The target was Coenzyme Q-binding protein COQ10 START domain-containing protein.

Target sequence: MSTVQESIEVEVPLSTAYNQWTQFEDFPRFMEGVEQVTQVDERHNHWRTKVAGVTREFDTEIVDQLPDHKIAWRTLGGEVRQMGVVTFEPLDEARTQVRLAIDFEPDGVAEKAADAMGLVDRRVKGDLKRFKSFVEERGVAEGGWRGRITPGS

Starting nanobody, numbered sequentially along the chain: QVQLQESGGGLVQAGGSLRLSCAASGRIDDNYIMGWFRQAPGTEREFVAAIYWSSGSSYYADSVKGRFTISIDKAKNTVYLQMNSLKPEDTAVYYCAAESVWSPSGADYYWGQGTQVTVSS

The predicted pose of the binder on its target:
């Protein structure tokens, strides 16, 4: 597994940043390569992505979710192997630090893994910048899911 | 790698107070969130409180707000849970936990072994 870690400060309150991230069906509006996300239930999403001309569909499970603090997910079975977490730390009443980490299995040998990490890192940076613009221009989240999902032991 | 050792549990009367400590070994830095969870027999492990090592920003489960306070002592590499106005329903094994703010897996908590808190009526 290769790991990409990026962060960005967003100029919105903690609850605004967190609530917007729970709106997974909005992800195509700021995540590059995501064509559609369908929320199946409180824990499961179906994704359709197109990256470098390759279309993939897969399911994800939310494995940890704590309001105003974090959302963690993993892919379920299949060919796409990814885990991710986003955390939200209040810097003050109007600013939030968003941190996004993605673990993924790159294809091929170590040299190709380094190239894949660089591409994913640039995409994650861009996605965070787009998220920042999206949420700051609106000033409010489009919704919010405040439930809790506890990781299995 | 982080190893966590809880202490301070015990038997206390309802309305009383206890302070739990969690000593961490290994490097704890501004990339960590420290926390407390609890588990009563026959129930799922339940979140209690957490604190960002970096800023000291903390947050709590609704059931303990106003009664419990989480804090850190960076010099001692230690997290505390001050539990006031204890109720019988607070009876549980209390676990210290640590995770990196960068950890992508929900199973990436470092856990202590737990300390028993028993609140009698």
């Amino acid at each position: 597994m290769s790991t990409v870690q990026e962060s960005i400060e967003v100029e919105v309150p903690l609850s605004t940043a967190y609530n917007q991230w729970t709106q997974f069906e909005d992800f195509p509006r700021f995540m590059e390569g995501v064509e559609q996300v369908t929320q199946v239930d409180e824990r499961h999403n179906h994704w359709r992505t197109k990256v470098a001309g390759v279309t993939r569909e897969f399911d994800t499970e939310i494995v940890d979710q704590l309001p105003d603090h974090k959302i963690a997910w993993r892919t379920l079975g299949g060919e796409v192997r990814q885990m991710g977490v986003v955390t939200f730390e209040p810097l003050d009443e109007a600013r939030t630090q968003v941190r996004l980490a993605i673990d993924f299995e790159p294809d091929g040998v170590a040299e190709k893994a380094a190239d894949a990490m660089g591409l994913v890192d640039r995409r994650v940076k861009g996605d965070l910048k787009r998220f920042k613009s999206f949420v700051e221009e609106r000033g409010v989240a489009e919704g919010g899911w405040r439930g809790r999902i506890t990781p299995g032991s | 790698q982080v190893q966590l050792q809880e202490s301070g549990g015990g038997l206390v009367q309802a309305g009383g107070s206890l302070r739990l400590s969690c000593a961490a070994s290994g490097r704890i830095d501004d990339n960590y969130i420290m926390g407390w969870f609890r588990q009563a027999p026959g129930t799922e492990r339940e979140f209690v409180a957490a604190i960002y090592w970096s800023s000291g920003s903390s947050y709590y489960a609704d059931s303990v707000k106003g009664r419990f306070t989480i804090s850190i002592d960076k010099a001692k590499n230690t997290v505390y849970l001050q539990m006031n106005s204890l109720k019988p329903e607070d009876t549980a094994v209390y676990y210290c936990a640590a995770e990196s703010v960068w950890s992508p897996s929900g199973a990436d908590y470092y856990w202590g072994q737990g300390t028993q808190v028993t609140v009698s009526s």

All structures and binding effects below were computed from modelled interfaces, not measured.

## Round 1: W102Y

W102Y, in the binder's CDR3, came out behind in the prediction. Trp102 had rested against target strand residues Gln5, Glu6, Arg99 and Ala101. The smaller tyrosine may have covered that patch less well, but the variant could not be placed reliably.

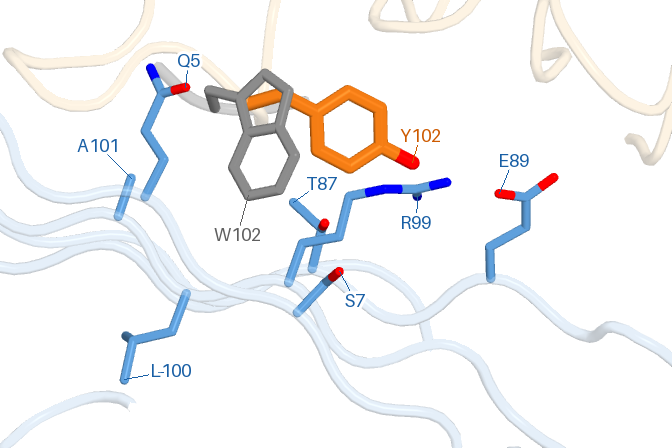
W102Y overlaid on the earlier pose near target Gln5, Arg99 and Ala101, with the old side chain gray, the new orange and target residues blue. Only one of the repeated predictions is pictured each time, with dashes for its possible hydrogen bonds; the description keeps to bonds found in a majority of the models.

## Round 2: S55D, S57T, S105D

S55D and S57T in CDR2, with S105D in CDR3, were predicted to diminish binding. Ser55 had hydrogen-bonded to target Glu89, Ser57 had touched target Pro90, and Ser105 had no regular partner. Aspartate beside Glu89 could have been repelled, though no dependable pose emerged to support this.

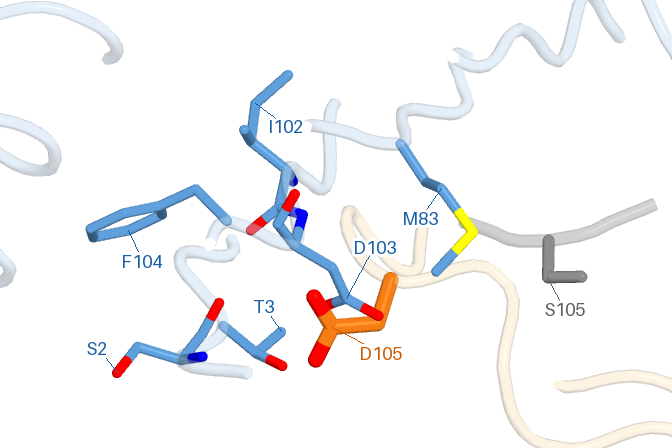
S105D overlaid on the earlier pose near target Met83 and Asp103.

## Round 3: E99Y

The CDR3 replacement E99Y was expected to enhance affinity and entered the baseline. It traded a salt bridge with target Lys70 for a hydrogen bond to neighbouring His69, suggesting that a polar aromatic suited this strand better than a charge. Binder Ser57 also took over Ser54's hydrogen bond to target Glu89.

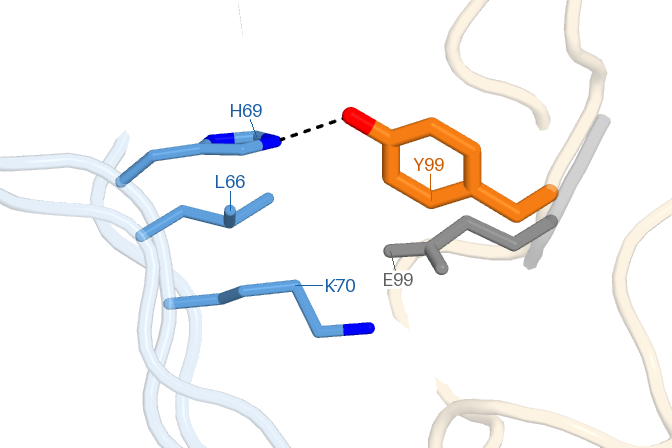
E99Y with target Leu66, His69 and Lys70.

## Round 4: Y52W

Y52W, in CDR2, left predicted binding about level and was not kept. Tyr52 had lain against target His69 and Glu89 and hydrogen-bonded to the Phe88 backbone. Tryptophan lost that bond but spread across His69, Thr87, Phe88 and Glu89, so wider packing may have offset the loss.

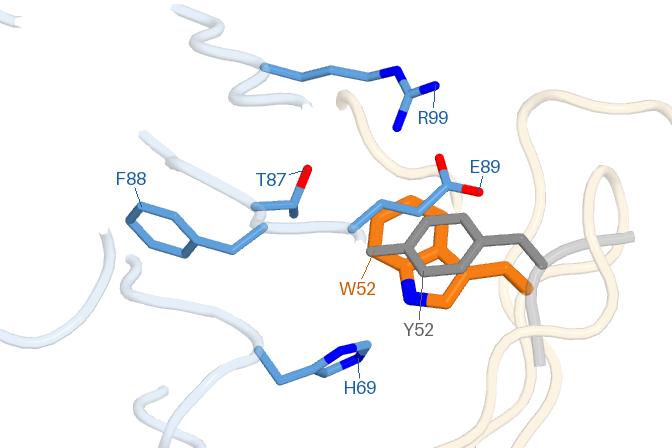
Y52W with target His69, Thr87, Phe88 and Glu89.

## Round 5: S57G, S58A, V101G

S57G and S58A in CDR2, plus V101G in CDR3, came out far behind in the prediction. Ser57 had bonded to target Glu89 and the Pro90 backbone, Val101 had leaned on target Arg99, and Ser58 had no consistent contact. The glycines removed interacting side chains and may have loosened both loops; the pose was uncertain.

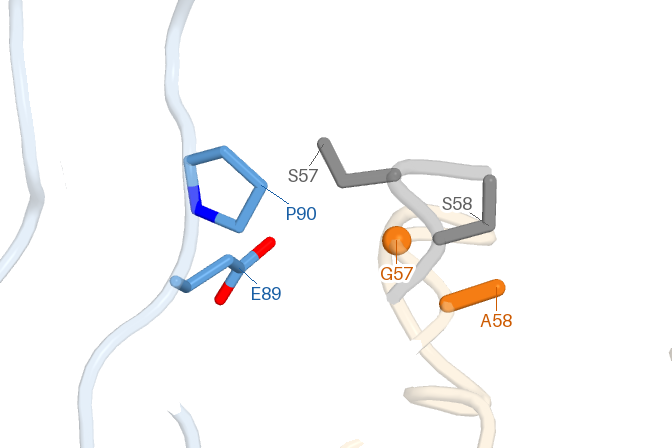
S57G and S58A with target Glu89 and Pro90.

## Round 6: P104V

P104V, in CDR3, was predicted to boost binding and was carried forward. Proline had touched target Met83 and Val85, whereas valine sat against Gly84 and Val85. Its branched, nonpolar side chain plausibly fitted this hydrophobic stretch of strand more snugly.

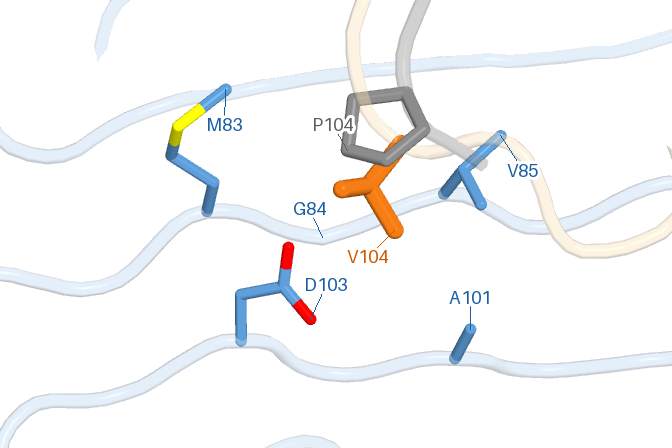
P104V with target Met83, Gly84 and Val85.

## Round 7: Y109H

The CDR3 replacement Y109H was expected to hurt. Tyr109 had hydrogen-bonded to target Asp64 and Lys70, but histidine only grazed Lys70, probably because it was too short.

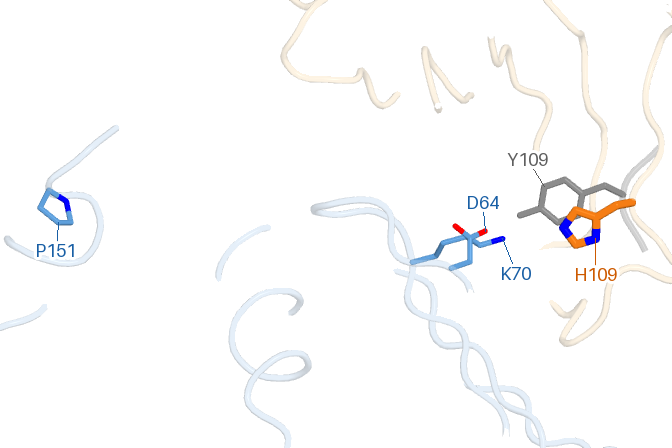
Y109H with target Asp64, Lys70 and Pro151.

## Round 8: Y109D

Y109D, at the same position, was expected to reduce affinity. Aspartate might have paired with target Lys70, yet it held no lasting contact. As with histidine, the likely shortfall was the reach of tyrosine's hydroxyl.

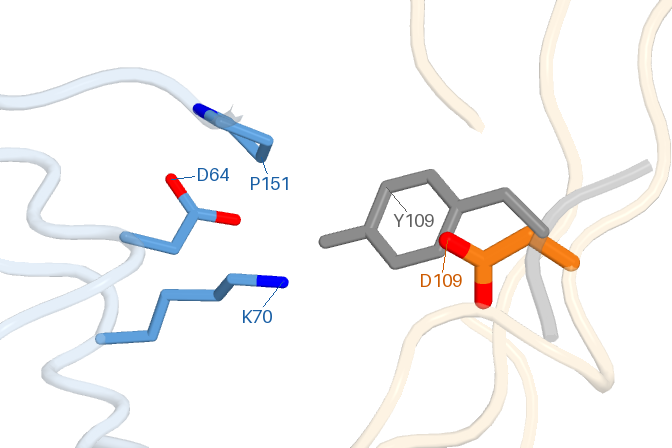
Y109D with target Asp64, Lys70 and Pro151.

## Round 9: Y52N, V101S, S103L

Y52N in CDR2, with V101S and S103L in CDR3, was predicted to diminish binding sharply. Tyr52 had packed against target Glu89 and Val101 against target Arg99, while Ser103 had brushed target Lys70 and Val85. Lost packing or crowding by leucine could have contributed, but no trustworthy pose was found.

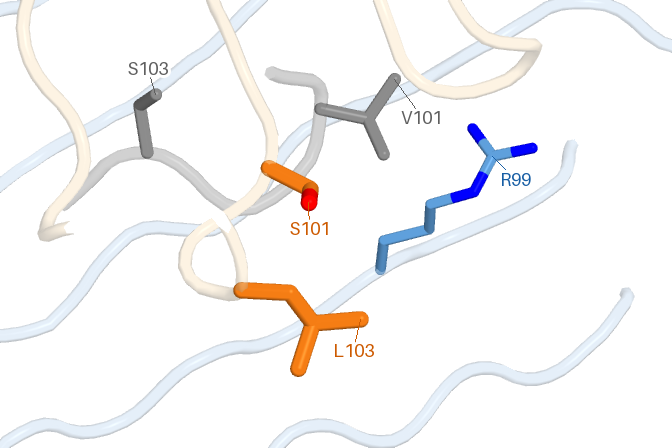
S103L and V101S overlaid on the earlier pose near target Arg99.

## Round 10: Y52W, Y59T

The CDR2 pair Y52W and Y59T came out ahead in the prediction, and both joined the baseline. Where Tyr52 had touched only target Glu89, tryptophan covered His69, Phe88, Glu89 and Pro90. Thr59 kept its predecessor's contact with target His69 and added a hydrogen bond to the backbone of loop residue Asp68.

Binder Phe47 and Ala50 also closed on His69, although Tyr109 lost its bond to target Asp64. Since Y52W alone had been neutral on an earlier baseline, the smaller threonine may have let the larger ring settle in.

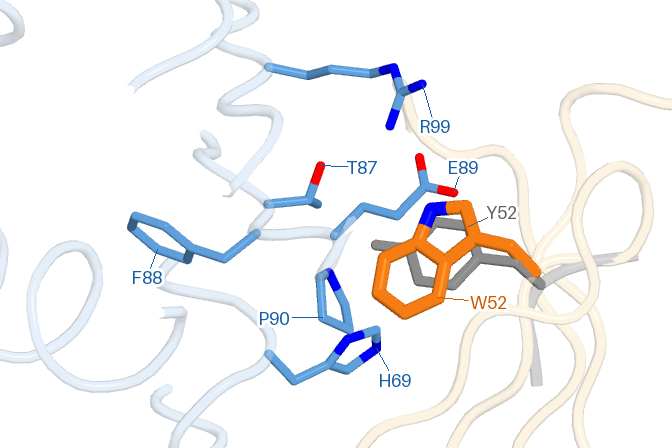
Y52W with target His69, Phe88, Glu89 and Pro90.

## Round 11: T59R

T59R, in CDR2, was expected to hurt badly. Arginine gave up threonine's contacts with target Asp68 and His69 and reached helix residue Leu14 instead, forming no salt bridge. Binder Phe47 and Ala50 also left His69, suggesting that the long side chain disturbed the close fit.

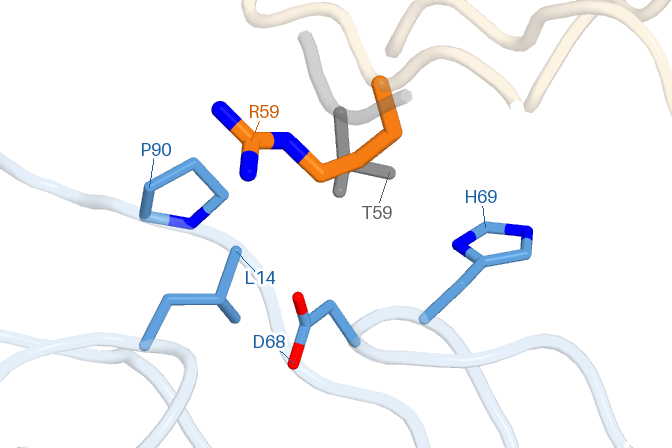
T59R with target Leu14, Asp68 and His69.

## Round 12: T59D, V104A

Combining T59D in CDR2 with V104A in CDR3 was expected to reduce affinity greatly. The pair put a negative charge where threonine had met target Asp68 and trimmed the side chain resting on target Val85. Either could have been costly, and the variant had no credible pose.

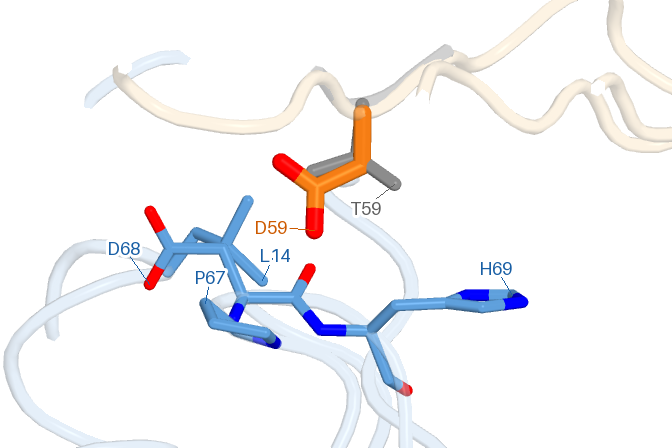
T59D overlaid on the earlier pose near target Asp68 and His69.

## Round 13: Y99F, V101D, W102R

The CDR3 set Y99F, V101D and W102R fell far behind in the prediction. Phenylalanine lacked the hydroxyl that had bonded to target His69. Charges replaced Val101 and Trp102, both of which had packed against target Arg99, and the new arginine risked repelling it. With the pose unresolved, these remained possible causes only.

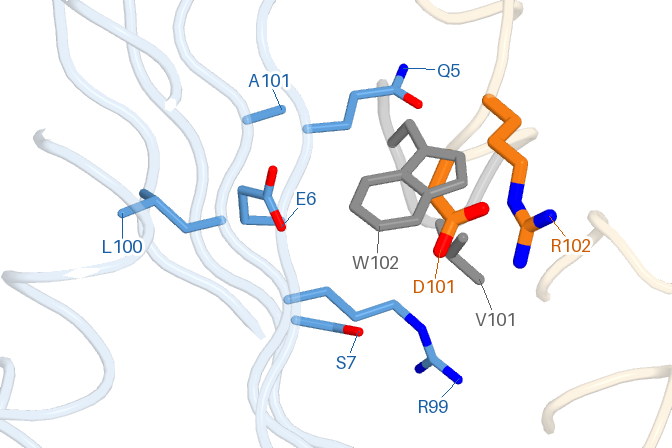
W102R and V101D overlaid on the earlier pose near target Gln5, Glu6 and Arg99.

## Round 14: A50V, G106P, A107E

A50V in CDR2, together with G106P and A107E in CDR3, was expected to help, and all were retained. Val50 offered more nonpolar surface to target His69, which alanine had already touched. Pro106 gained a contact with target Asp64 that glycine had lacked and may have stiffened the loop. Position 107 stayed unengaged, while binder Thr59 left His69 and swapped its Asp68 hydrogen bond for packing. No replacement could be credited individually.

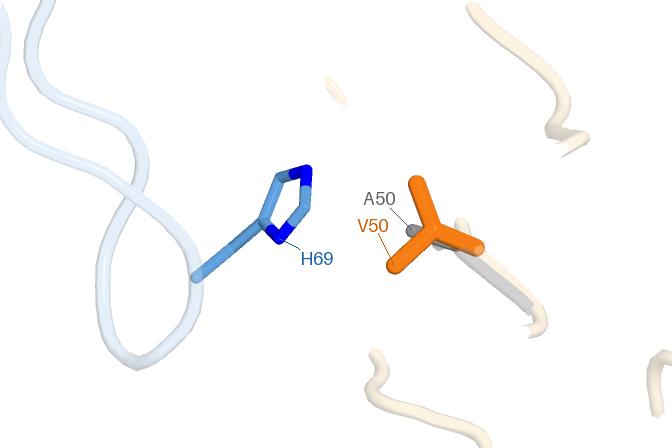
A50V with target His69.

## Round 15: D30N, N31L, W102Y

D30N and N31L in CDR1, with W102Y in CDR3, were predicted to diminish binding severely. Neither CDR1 residue had regularly touched the target, while Trp102 had lain on target Gln5 and Arg99. The variant's placement was unreliable, and contacts did not explain so large a drop.

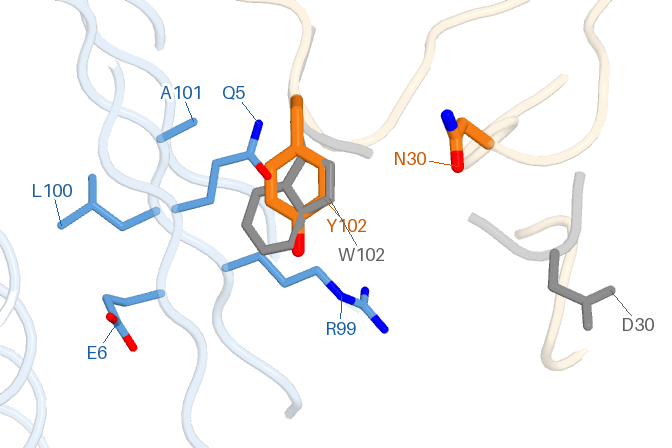
W102Y and D30N overlaid near target Gln5 and Arg99.

## Round 16: W102Y

W102Y alone made little difference to predicted affinity, and the baseline kept tryptophan. Tyrosine held on to target Gln5 and exchanged Arg99 for Ala101. Its cost in round 1 thus seemed to depend on the surrounding interface, and the drop in round 15 probably involved the CDR1 replacements.

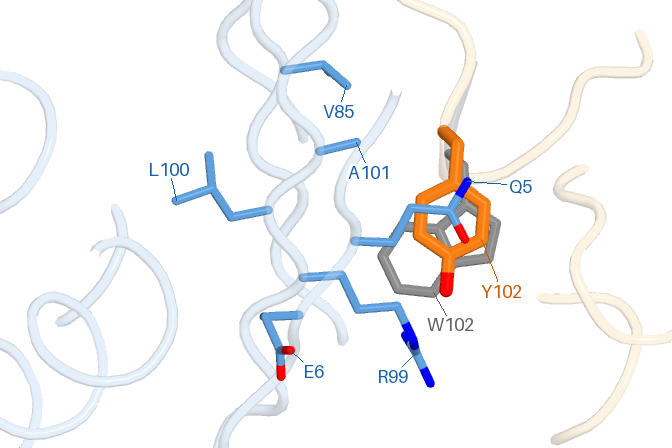
W102Y with target Gln5, Arg99 and Ala101.

## Round 17: Y99P

The prediction put Y99P, in CDR3, far behind. Tyrosine had both bonded to and packed against target His69, whereas proline merely skimmed Lys70. Binder Ile33 also lost His69, and the CDR2 contacts rearranged. Proline lacked the ring's reach and hydroxyl and may have distorted the loop.

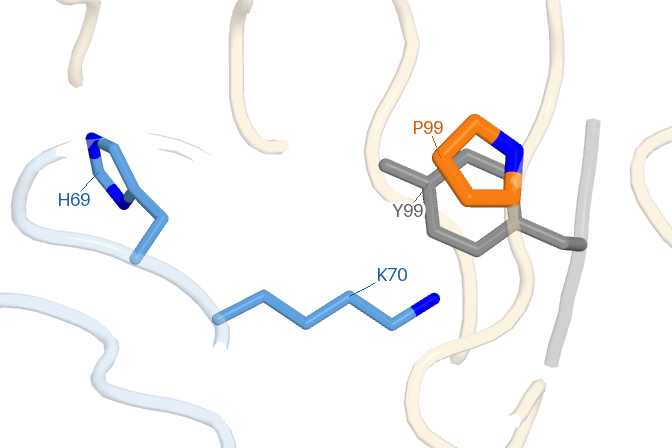
Y99P with target His69 and Lys70.

## Round 18: S55N, S103D

S55N in CDR2 and S103D in CDR3 were together expected to reduce affinity. Asn55 still hydrogen-bonded to target Glu89, and Asp103 preserved serine's backbone bond to target Lys70. The unchanged contacts left the decline unexplained.

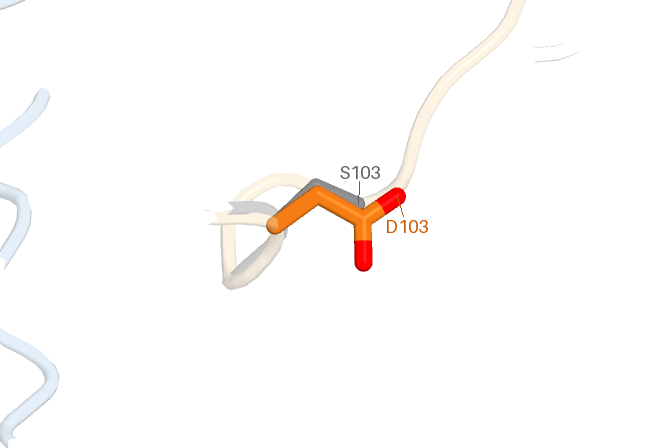
Close-up of S103D, with no target residue near enough to be drawn.

## What the predictions favored

The best design came from round 14 and carried A50V, Y52W, Y59T, E99Y, P104V, G106P and A107E. It had a confidently modelled interface and came out far ahead of the start in the prediction.

Final sequence: QVQLQESGGGLVQAGGSLRLSCAASGRIDDNYIMGWFRQAPGTEREFVAVIWWSSGSSTYADSVKGRFTISIDKAKNTVYLQMNSLKPEDTAVYYCAAYSVWSVSPEDYYWGQGTQVTVSS

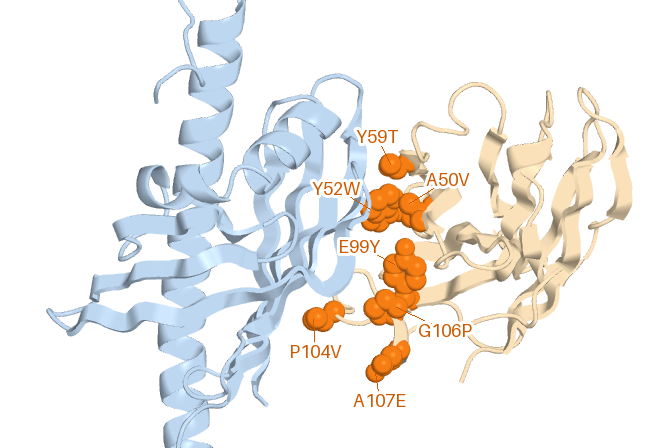
The final complex, with the target pale blue, the binder pale orange and side chains differing from the start as orange spheres.

The predictions favored surrounding target His69 with nonpolar and aromatic side chains: binder Ile33, Val50, Trp52 and Tyr99, the last also supplying a hydrogen bond. Framework Phe37 and Phe47 covered target Leu66. The acidic Glu89 was served by small hydroxyl donors at binder positions 55 and 57, and Asp68 by compact Thr59 and a salt bridge from framework Lys65.

In CDR3, the predictions favored valine at 104 against target Val85, Val101 and an aromatic at 102 over the Gln5 and Arg99 patch, and Tyr109 to reach Lys70. Pro106 beside target Asp64 belonged to a favorable combination.

They disfavored arginine at binder position 59, proline at 99 and shorter polar residues at 109. Combinations that stripped packing from 101 or 104, or put aspartate beside target Glu89 or Asp68, also fared poorly, though those replacements were never tested alone.